# Mutating a nanobody against Brevibacillus UPF0102 protein BRLA_c033240

The target is UPF0102 protein BRLA_c033240 from Brevibacillus: MTDRRRLIGQIGESRACDYLESLGYSIIGRNVRLSQGEIDIIAMEQRTVVFVEVRSRIGKKGVTPRYGSPVESITPRKQQKLRQLALAYLQNHTQSYDSFRIDAIAVWIPPDLSLSGEGLEHYKCI

The starting nanobody, numbered sequentially like the target: QVQLVESGGGVVQAGGSLRLSCAASGSNFRIYIMAWYRQAPGNVRRLVAAIYVRFGITNYEDSVRGRFTISRDNAENTVSLQMNSLKPEDTAIYYCNVRARPLGAGSADDSWGQGTQVTVSS

Predicted complex (target, then binder):
Amino acid sequence: MTDRRRLIGQIGESRACDYLESLGYSIIGRNVRLSQGEIDIIAMEQRTVVFVEVRSRIGKKGVTPRYGSPVESITPRKQQKLRQLALAYLQNHTQSYDSFRIDAIAVWIPPDLSLSGEGLEHYKCI
Amino acid sequence: QVQLVESGGGVVQAGGSLRLSCAASGSNFRIYIMAWYRQAPGNVRRLVAAIYVRFGITNYEDSVRGRFTISRDNAENTVSLQMNSLKPEDTAIYYCNVRARPLGAGSADDSWGQGTQVTVSS
């Protein structure tokens, strides 16, 4: 069970990275560990540093959802934690940037990997 | 589109082994997933094994885990399925599947091989 959850998370992060690159983002970090916690993906969209939280689940997009949007599952406490992690990262890294933001990506992974059942939702500025 | 050429099917006795191979050809695409599916008579096509190219993550259906191994050769864009300890219930048409995005395009598409028959006699 724990190995399957890790696998699902890894698949979701792979899909999220591929998606972001298809939009022209550059991936600059993945599973970045800080003393306060972990950041799933760090990307650049032009001069904006984008911190991405990835939520993955087994299922098909378009079937009656068992859960709401990833924003609904990301509590105010979690959002504050993500902001703290983002600021800690930026203080310790010297890349040039104009702004930063925090996004969420939800990834639906069909058990059969069918393209029609595959889904990805990108929520900017959560 | 990616063009796929499958090989390696055949007839084998239970307990035997086969290795399927699928070569992806074409230019100006990025491959995200390479996979094998199978379809027994009267059944739907089902996933057997997949490999996610970016991080080399493999996934197997439960009935083949420990017996089948999916692997990829980046230099030749070839995915293989090593099938050991074959059972009569593994009898099916096996299809190569590749999900790829053309460079400069916004979305990926699936490409499918023609299928190769695997028959396991008891």

All structures and binding effects here are computed estimates, and only experiments could confirm them.

## Round 1: I33G

Q: Would I33G be considered an affinity-maturing mutation?

A: Yes, it is predicted to mature affinity. Ile33, in CDR1, has no steady target contact, and glycine only grazes target Leu115. Elsewhere, binder Ala35 now packs against that leucine and binder Tyr52 hydrogen-bonds to the backbone of target Ser114, while binder Leu47 leaves target Leu113. Removing a branched side chain may let this target loop settle closer. I33G is carried forward as the parent.

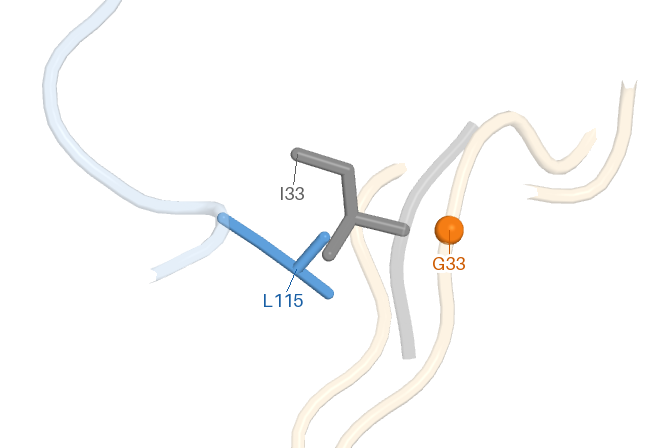
I33G beside target Leu115, with the old side chain in gray, the new residue in orange and the target in blue. Here and below, any dashes link polar atoms that lie close in one sampled model; the text goes by what most predictions agree on, which may be fewer bonds.

## Round 2: Y52N

Q: Does the Y52N variant gain or lose affinity for the target?

A: It loses a great deal of predicted affinity. Tyr52, in CDR2, lies against target Ile11 and Leu115 and hydrogen-bonds to the target backbone at Leu113 and Ser114. With asparagine, the nanobody cannot be placed reliably. A short polar amide probably cannot replace a ring that spans hydrophobic residues from a helix and a loop. The parent stays.

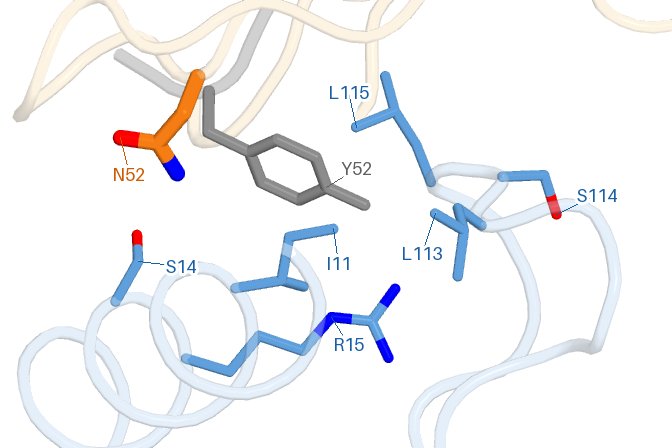
Y52N overlaid on the parent's pose, near target Ile11, Leu113, Ser114 and Leu115.

## Round 3: R54P+F55R

Q: Any binding penalty from R54P+F55R?

A: Yes, a large predicted penalty. In CDR2, Arg54 forms salt bridges with target Asp18 and Glu21, while Phe55 rests against target Glu13, Ser14 and Arg30. The variant has no dependable binding mode. Proline removes a charge and constrains the backbone, and arginine replaces an aromatic face with a charge; either or both could be responsible. Neither is kept.

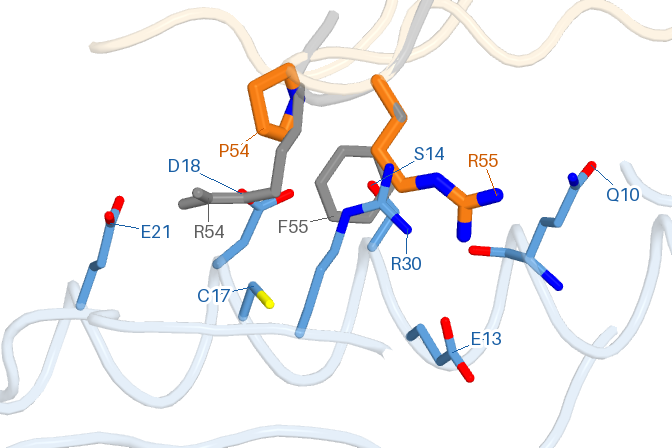
R54P+F55R overlaid on the parent's pose, near target Glu13, Ser14, Asp18, Glu21 and Arg30.

## Round 4: R101F

Q: Is R101F predicted to strengthen or weaken binding?

A: It is predicted to weaken it. Arg101, in CDR3, touches only target Ser22, whereas phenylalanine also reaches target Arg15, Asp18 and Tyr19. Binder Tyr32 gains a hydrogen bond to target Glu118, but binder Tyr52 loses its bond to target Ser114. Extra contact need not help: the ring may screen charged groups from water without offering them a partner. The mutation is dropped.

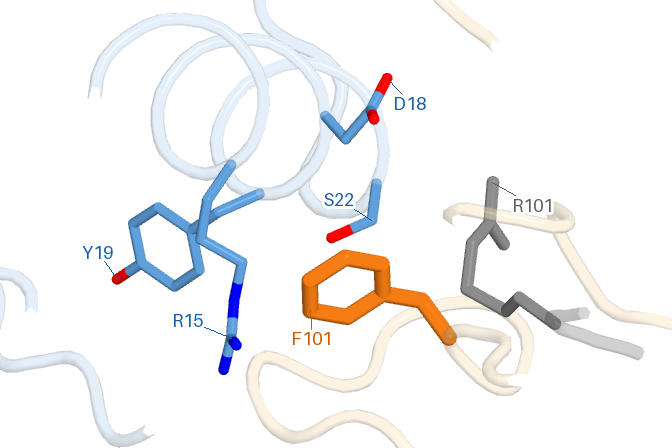
R101F with target Arg15, Asp18, Tyr19 and Ser22.

## Round 5: R101N

Q: Would R101N count as affinity maturation?

A: Yes, predicted affinity improves. Asparagine gives up arginine's contact with target Ser22 and finds no steady partner. Instead, binder Pro102 meets target Asp18 and Ser22, and binder Leu103 meets target Tyr19, although binder Arg99 loses its salt bridge to target Glu118. The benefit may be indirect, with a smaller residue letting CDR3 rearrange along the helix. The parent becomes I33G+R101N.

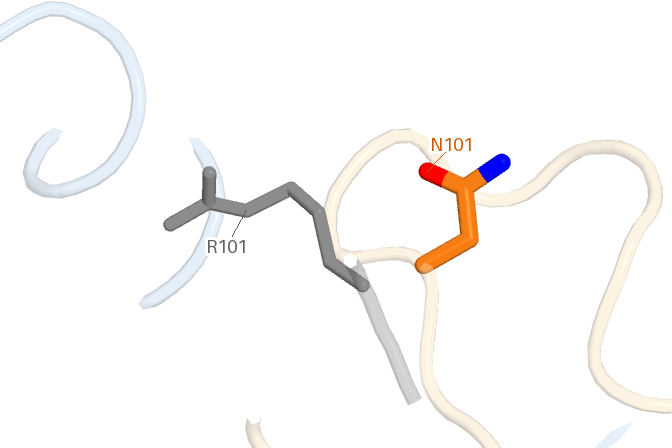
R101N, with the old binder laid onto the new pose and no target residue near enough to draw.

## Round 6: Y52N

Q: With Asn101 in place, does Y52N gain or lose affinity?

A: It loses heavily in predicted affinity. Here binder Tyr52 contacts target Ile11, Arg15 and Leu115 and bonds to the backbone of target Ser114. Asparagine again leaves the complex without a trustworthy arrangement, suggesting that the altered CDR3 cannot make up for the missing ring. Tyrosine stays.

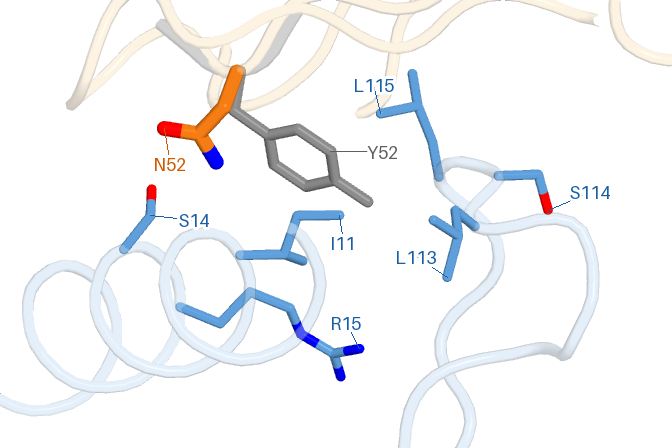
Y52N superimposed on the parent's pose, near target Ile11, Arg15, Ser114 and Leu115.

## Round 7: R54K+P102H

Q: Any binding penalty from R54K+P102H?

A: None; the prediction is a bonus. In CDR2, Lys54 keeps the salt bridge to target Glu21 and gives up the one to target Asp18, while its backbone now hydrogen-bonds to target Ser14 and Asp18. In CDR3, His102 only brushes target Ser22, where proline packs against both that serine and target Asp18.

The nanobody shifts, and its Arg30 gains a salt bridge to target Asp18 and packing against target Glu21 and Ser22. Binder Leu47 and Tyr52 lose their contacts with target Ser114. A closer fit along the helix may explain the gain, but this round alone cannot credit either mutation. Both join the parent.

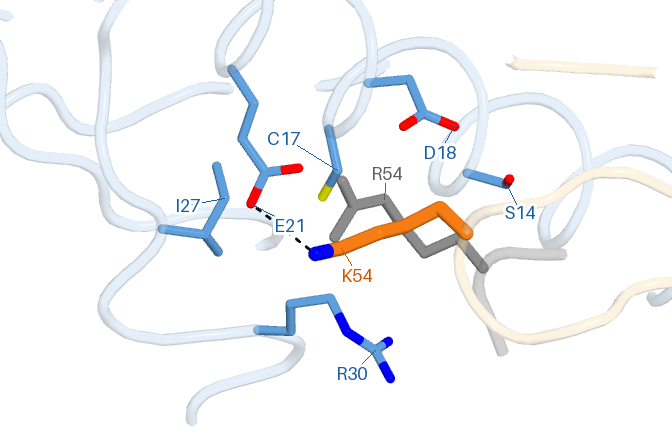
R54K with target Ser14, Cys17, Asp18 and Glu21.

## Round 8: N101F

Q: Should we expect N101F to strengthen or weaken binding?

A: It is predicted to weaken it. In this parent, binder Asn101 hydrogen-bonds to target Arg15 and touches target Ser22. Phenylalanine covers target Arg15, Asp18, Tyr19 and Ser22 but cannot make that bond. The binder's framework Tyr37 also loses its bonds to the target backbone at Leu115 and Ser116. As in round 4, a large nonpolar ring seems ill suited to this polar patch. Asparagine stays.

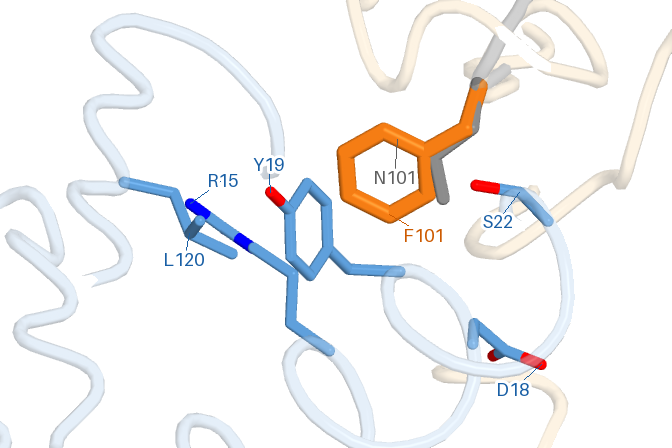
N101F with target Arg15, Asp18, Tyr19 and Ser22.

## Round 9: K54R

Q: Would K54R be an affinity-maturing mutation?

A: No, it erodes predicted affinity. Arginine restores this CDR2 position's salt bridge to target Asp18 but lacks lysine's backbone hydrogen bonds. Binder Arg30 loses its own bridge to that aspartate, so the two arginines may compete for it. Because binder His102 is unchanged, this comparison isolates a preference for lysine, which the parent keeps.

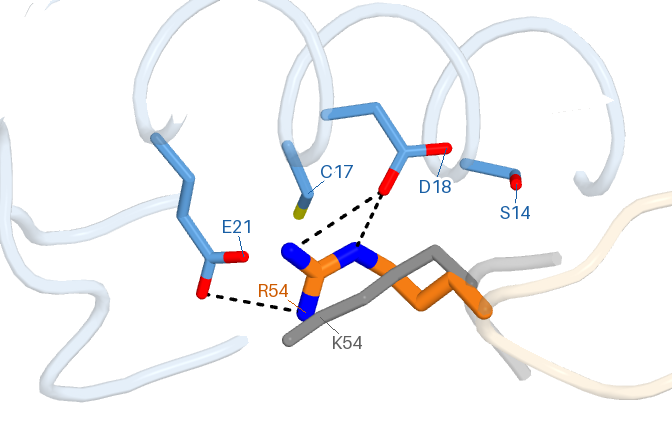
K54R with target Ser14, Cys17, Asp18 and Glu21.

## Round 10: Y52I+I57N

Q: Does Y52I+I57N gain or lose affinity?

A: It is predicted to lose a lot. In CDR2, Tyr52 sits against target Ile11 and Leu115, and Ile57 against target Gln10. The variant finds no convincing placement. Isoleucine, though hydrophobic, may lack the ring's reach, but its effect cannot be separated from that of I57N. Both are discarded.

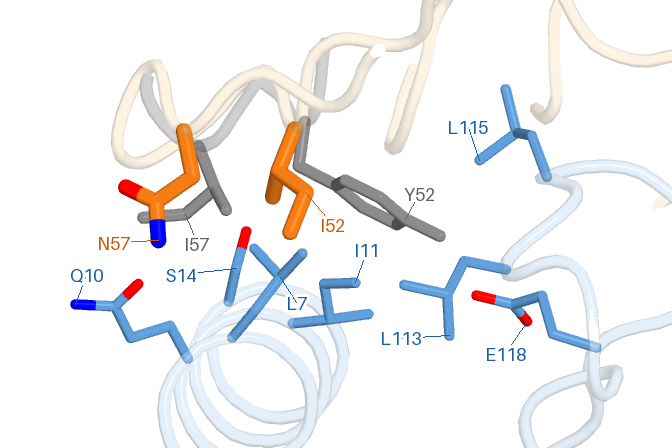
Y52I+I57N overlaid on the parent's pose, near target Gln10, Ile11 and Leu115.

## Round 11: Y32I

Q: Does Y32I carry a binding penalty?

A: Yes, a steep one is predicted. Tyr32, in CDR1, hydrogen-bonds to target Arg15 and Glu118 and packs against both, as well as target Asp18. Isoleucine retains only the aspartate contact, and binder Arg30 and Lys54 lose their polar links to that same residue. Tyrosine's length and hydroxyl probably help connect the target's helix and loop. The parent is unchanged.

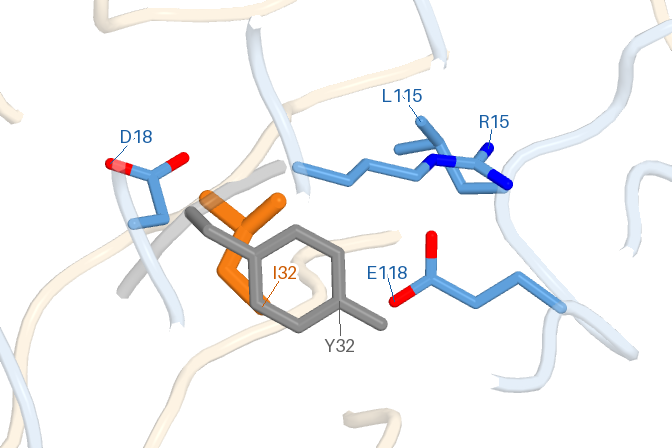
Y32I with target Arg15, Asp18, Leu115 and Glu118.

## Round 12: Y52N

Q: In the parent carrying Lys54 and His102, does Y52N gain or lose affinity?

A: Predicted affinity falls sharply, and again no reliable complex emerges. In this parent, binder Tyr52 makes no hydrogen bond to the target backbone and simply packs against target Ile11 and Leu115. That points to hydrophobic packing as its likely main contribution. Tyrosine is retained.

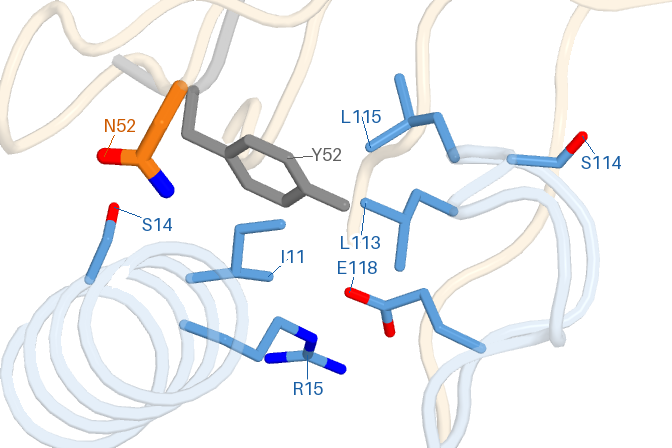
Y52N laid onto the parent's pose, near target Ile11, Arg15, Leu115 and Glu118.

## Round 13: F55L

Q: Is F55L predicted to strengthen or weaken binding?

A: It is predicted to weaken it greatly. Phe55, in CDR2, lies against target Ser14, Cys17 and Arg30. Leucine misses the cysteine, and neighboring binder Lys54 loses its hold on target Ser14. A broad, flat ring apparently fills this site better than a branched chain, even though both are hydrophobic. Phenylalanine stays.

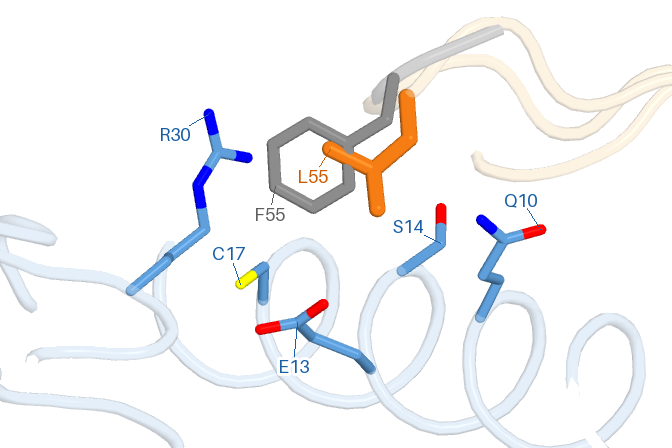
F55L with target Ser14, Cys17 and Arg30.

## Round 14: Y32R

Q: Would Y32R mature affinity?

A: No, it severely erodes predicted affinity. Arginine might seem a natural partner for target Asp18 and Glu118, yet it only packs against the aspartate and forms no salt bridge. Tyrosine's bonds to target Arg15 and Glu118 vanish, and binder Arg30 loses contacts along the helix. Repulsion from target Arg15 may contribute, but neutral isoleucine also fares badly, so the loss of tyrosine's interactions is the simpler explanation. The parent stands.

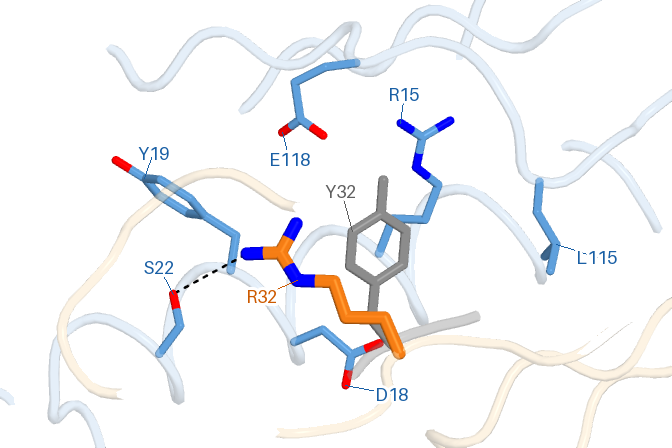
Y32R with target Arg15, Asp18 and Glu118.

## Round 15: Y32I+N101F

Q: Any binding penalty from Y32I+N101F?

A: Yes, a heavy computed penalty. Binder Ile32 touches only target Asp18, while binder Phe101 lies against target Asp18, Glu21 and Ser22. Both positions lose their hydrogen bonds to target Arg15, and binder Arg30 loses its bridge to target Asp18. Each mutation is unfavorable alone, and pairing a smaller residue with a larger one brings no rescue. Neither is kept.

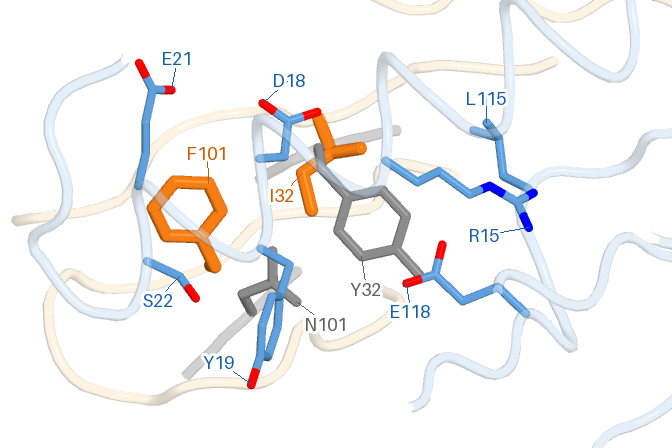
Y32I+N101F with target Arg15, Asp18, Glu21, Ser22 and Glu118.

## Round 16: V53L

Q: Is V53L predicted to strengthen or weaken binding?

A: Neither; predicted binding stays about the same. Val53, in CDR2, only skims target Asp18, and leucine has no lasting contact. Binder Lys54 loses its backbone bonds to target Ser14 and Asp18, and the contacts do not explain why that costs so little. Those bonds alone may therefore not account for lysine's advantage. Valine stays.

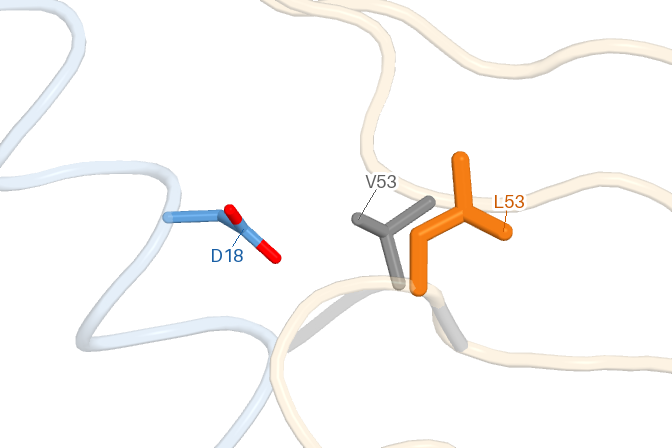
V53L beside target Asp18.

## The resulting design

The best design overall is I33G+R54K+R101N+P102H. It is predicted to bind far better than the starting nanobody, and its interface is modelled with confidence.

Its sequence is: QVQLVESGGGVVQAGGSLRLSCAASGSNFRIYGMAWYRQAPGNVRRLVAAIYVKFGITNYEDSVRGRFTISRDNAENTVSLQMNSLKPEDTAIYYCNVRANHLGAGSADDSWGQGTQVTVSS

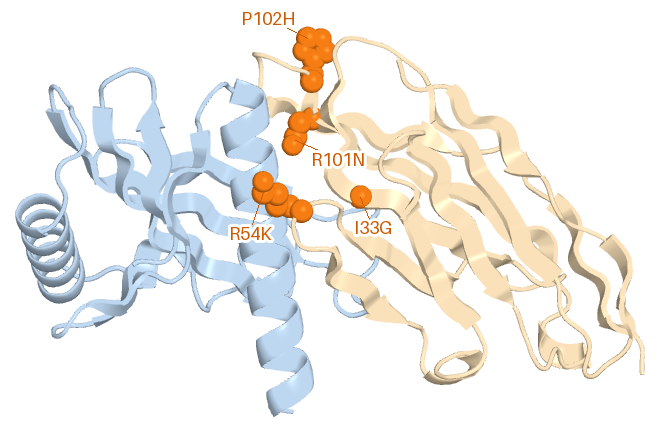
The whole final complex, with the target pale blue, the binder pale orange and the side chains that differ from the start as orange spheres.

## What this target wants

The predictions favor aromatic residues at three binder positions: Tyr52 against target Ile11 and Leu115, Phe55 against target Ser14, Cys17 and Arg30, and Tyr32 hydrogen-bonding to target Arg15 and Glu118. Opposite the target's acidic Asp18 and Glu21, they favor positive charge from binder Arg30 and Lys54, with lysine preferred over arginine at 54.

They also favor glycine at binder position 33, perhaps to make room for the target loop around Leu115, which binder Ala35, Tyr37 and Arg99 engage. At binder position 101, small, polar asparagine does best. Position 53 tolerates leucine, and His102 has no demonstrated benefit of its own.

The changes to avoid, on these predictions, are phenylalanine at 101, the R54P+F55R pair, and trading the rings at 32, 52 or 55 for nonaromatic side chains, even ones that look suitable by charge or hydrophobicity.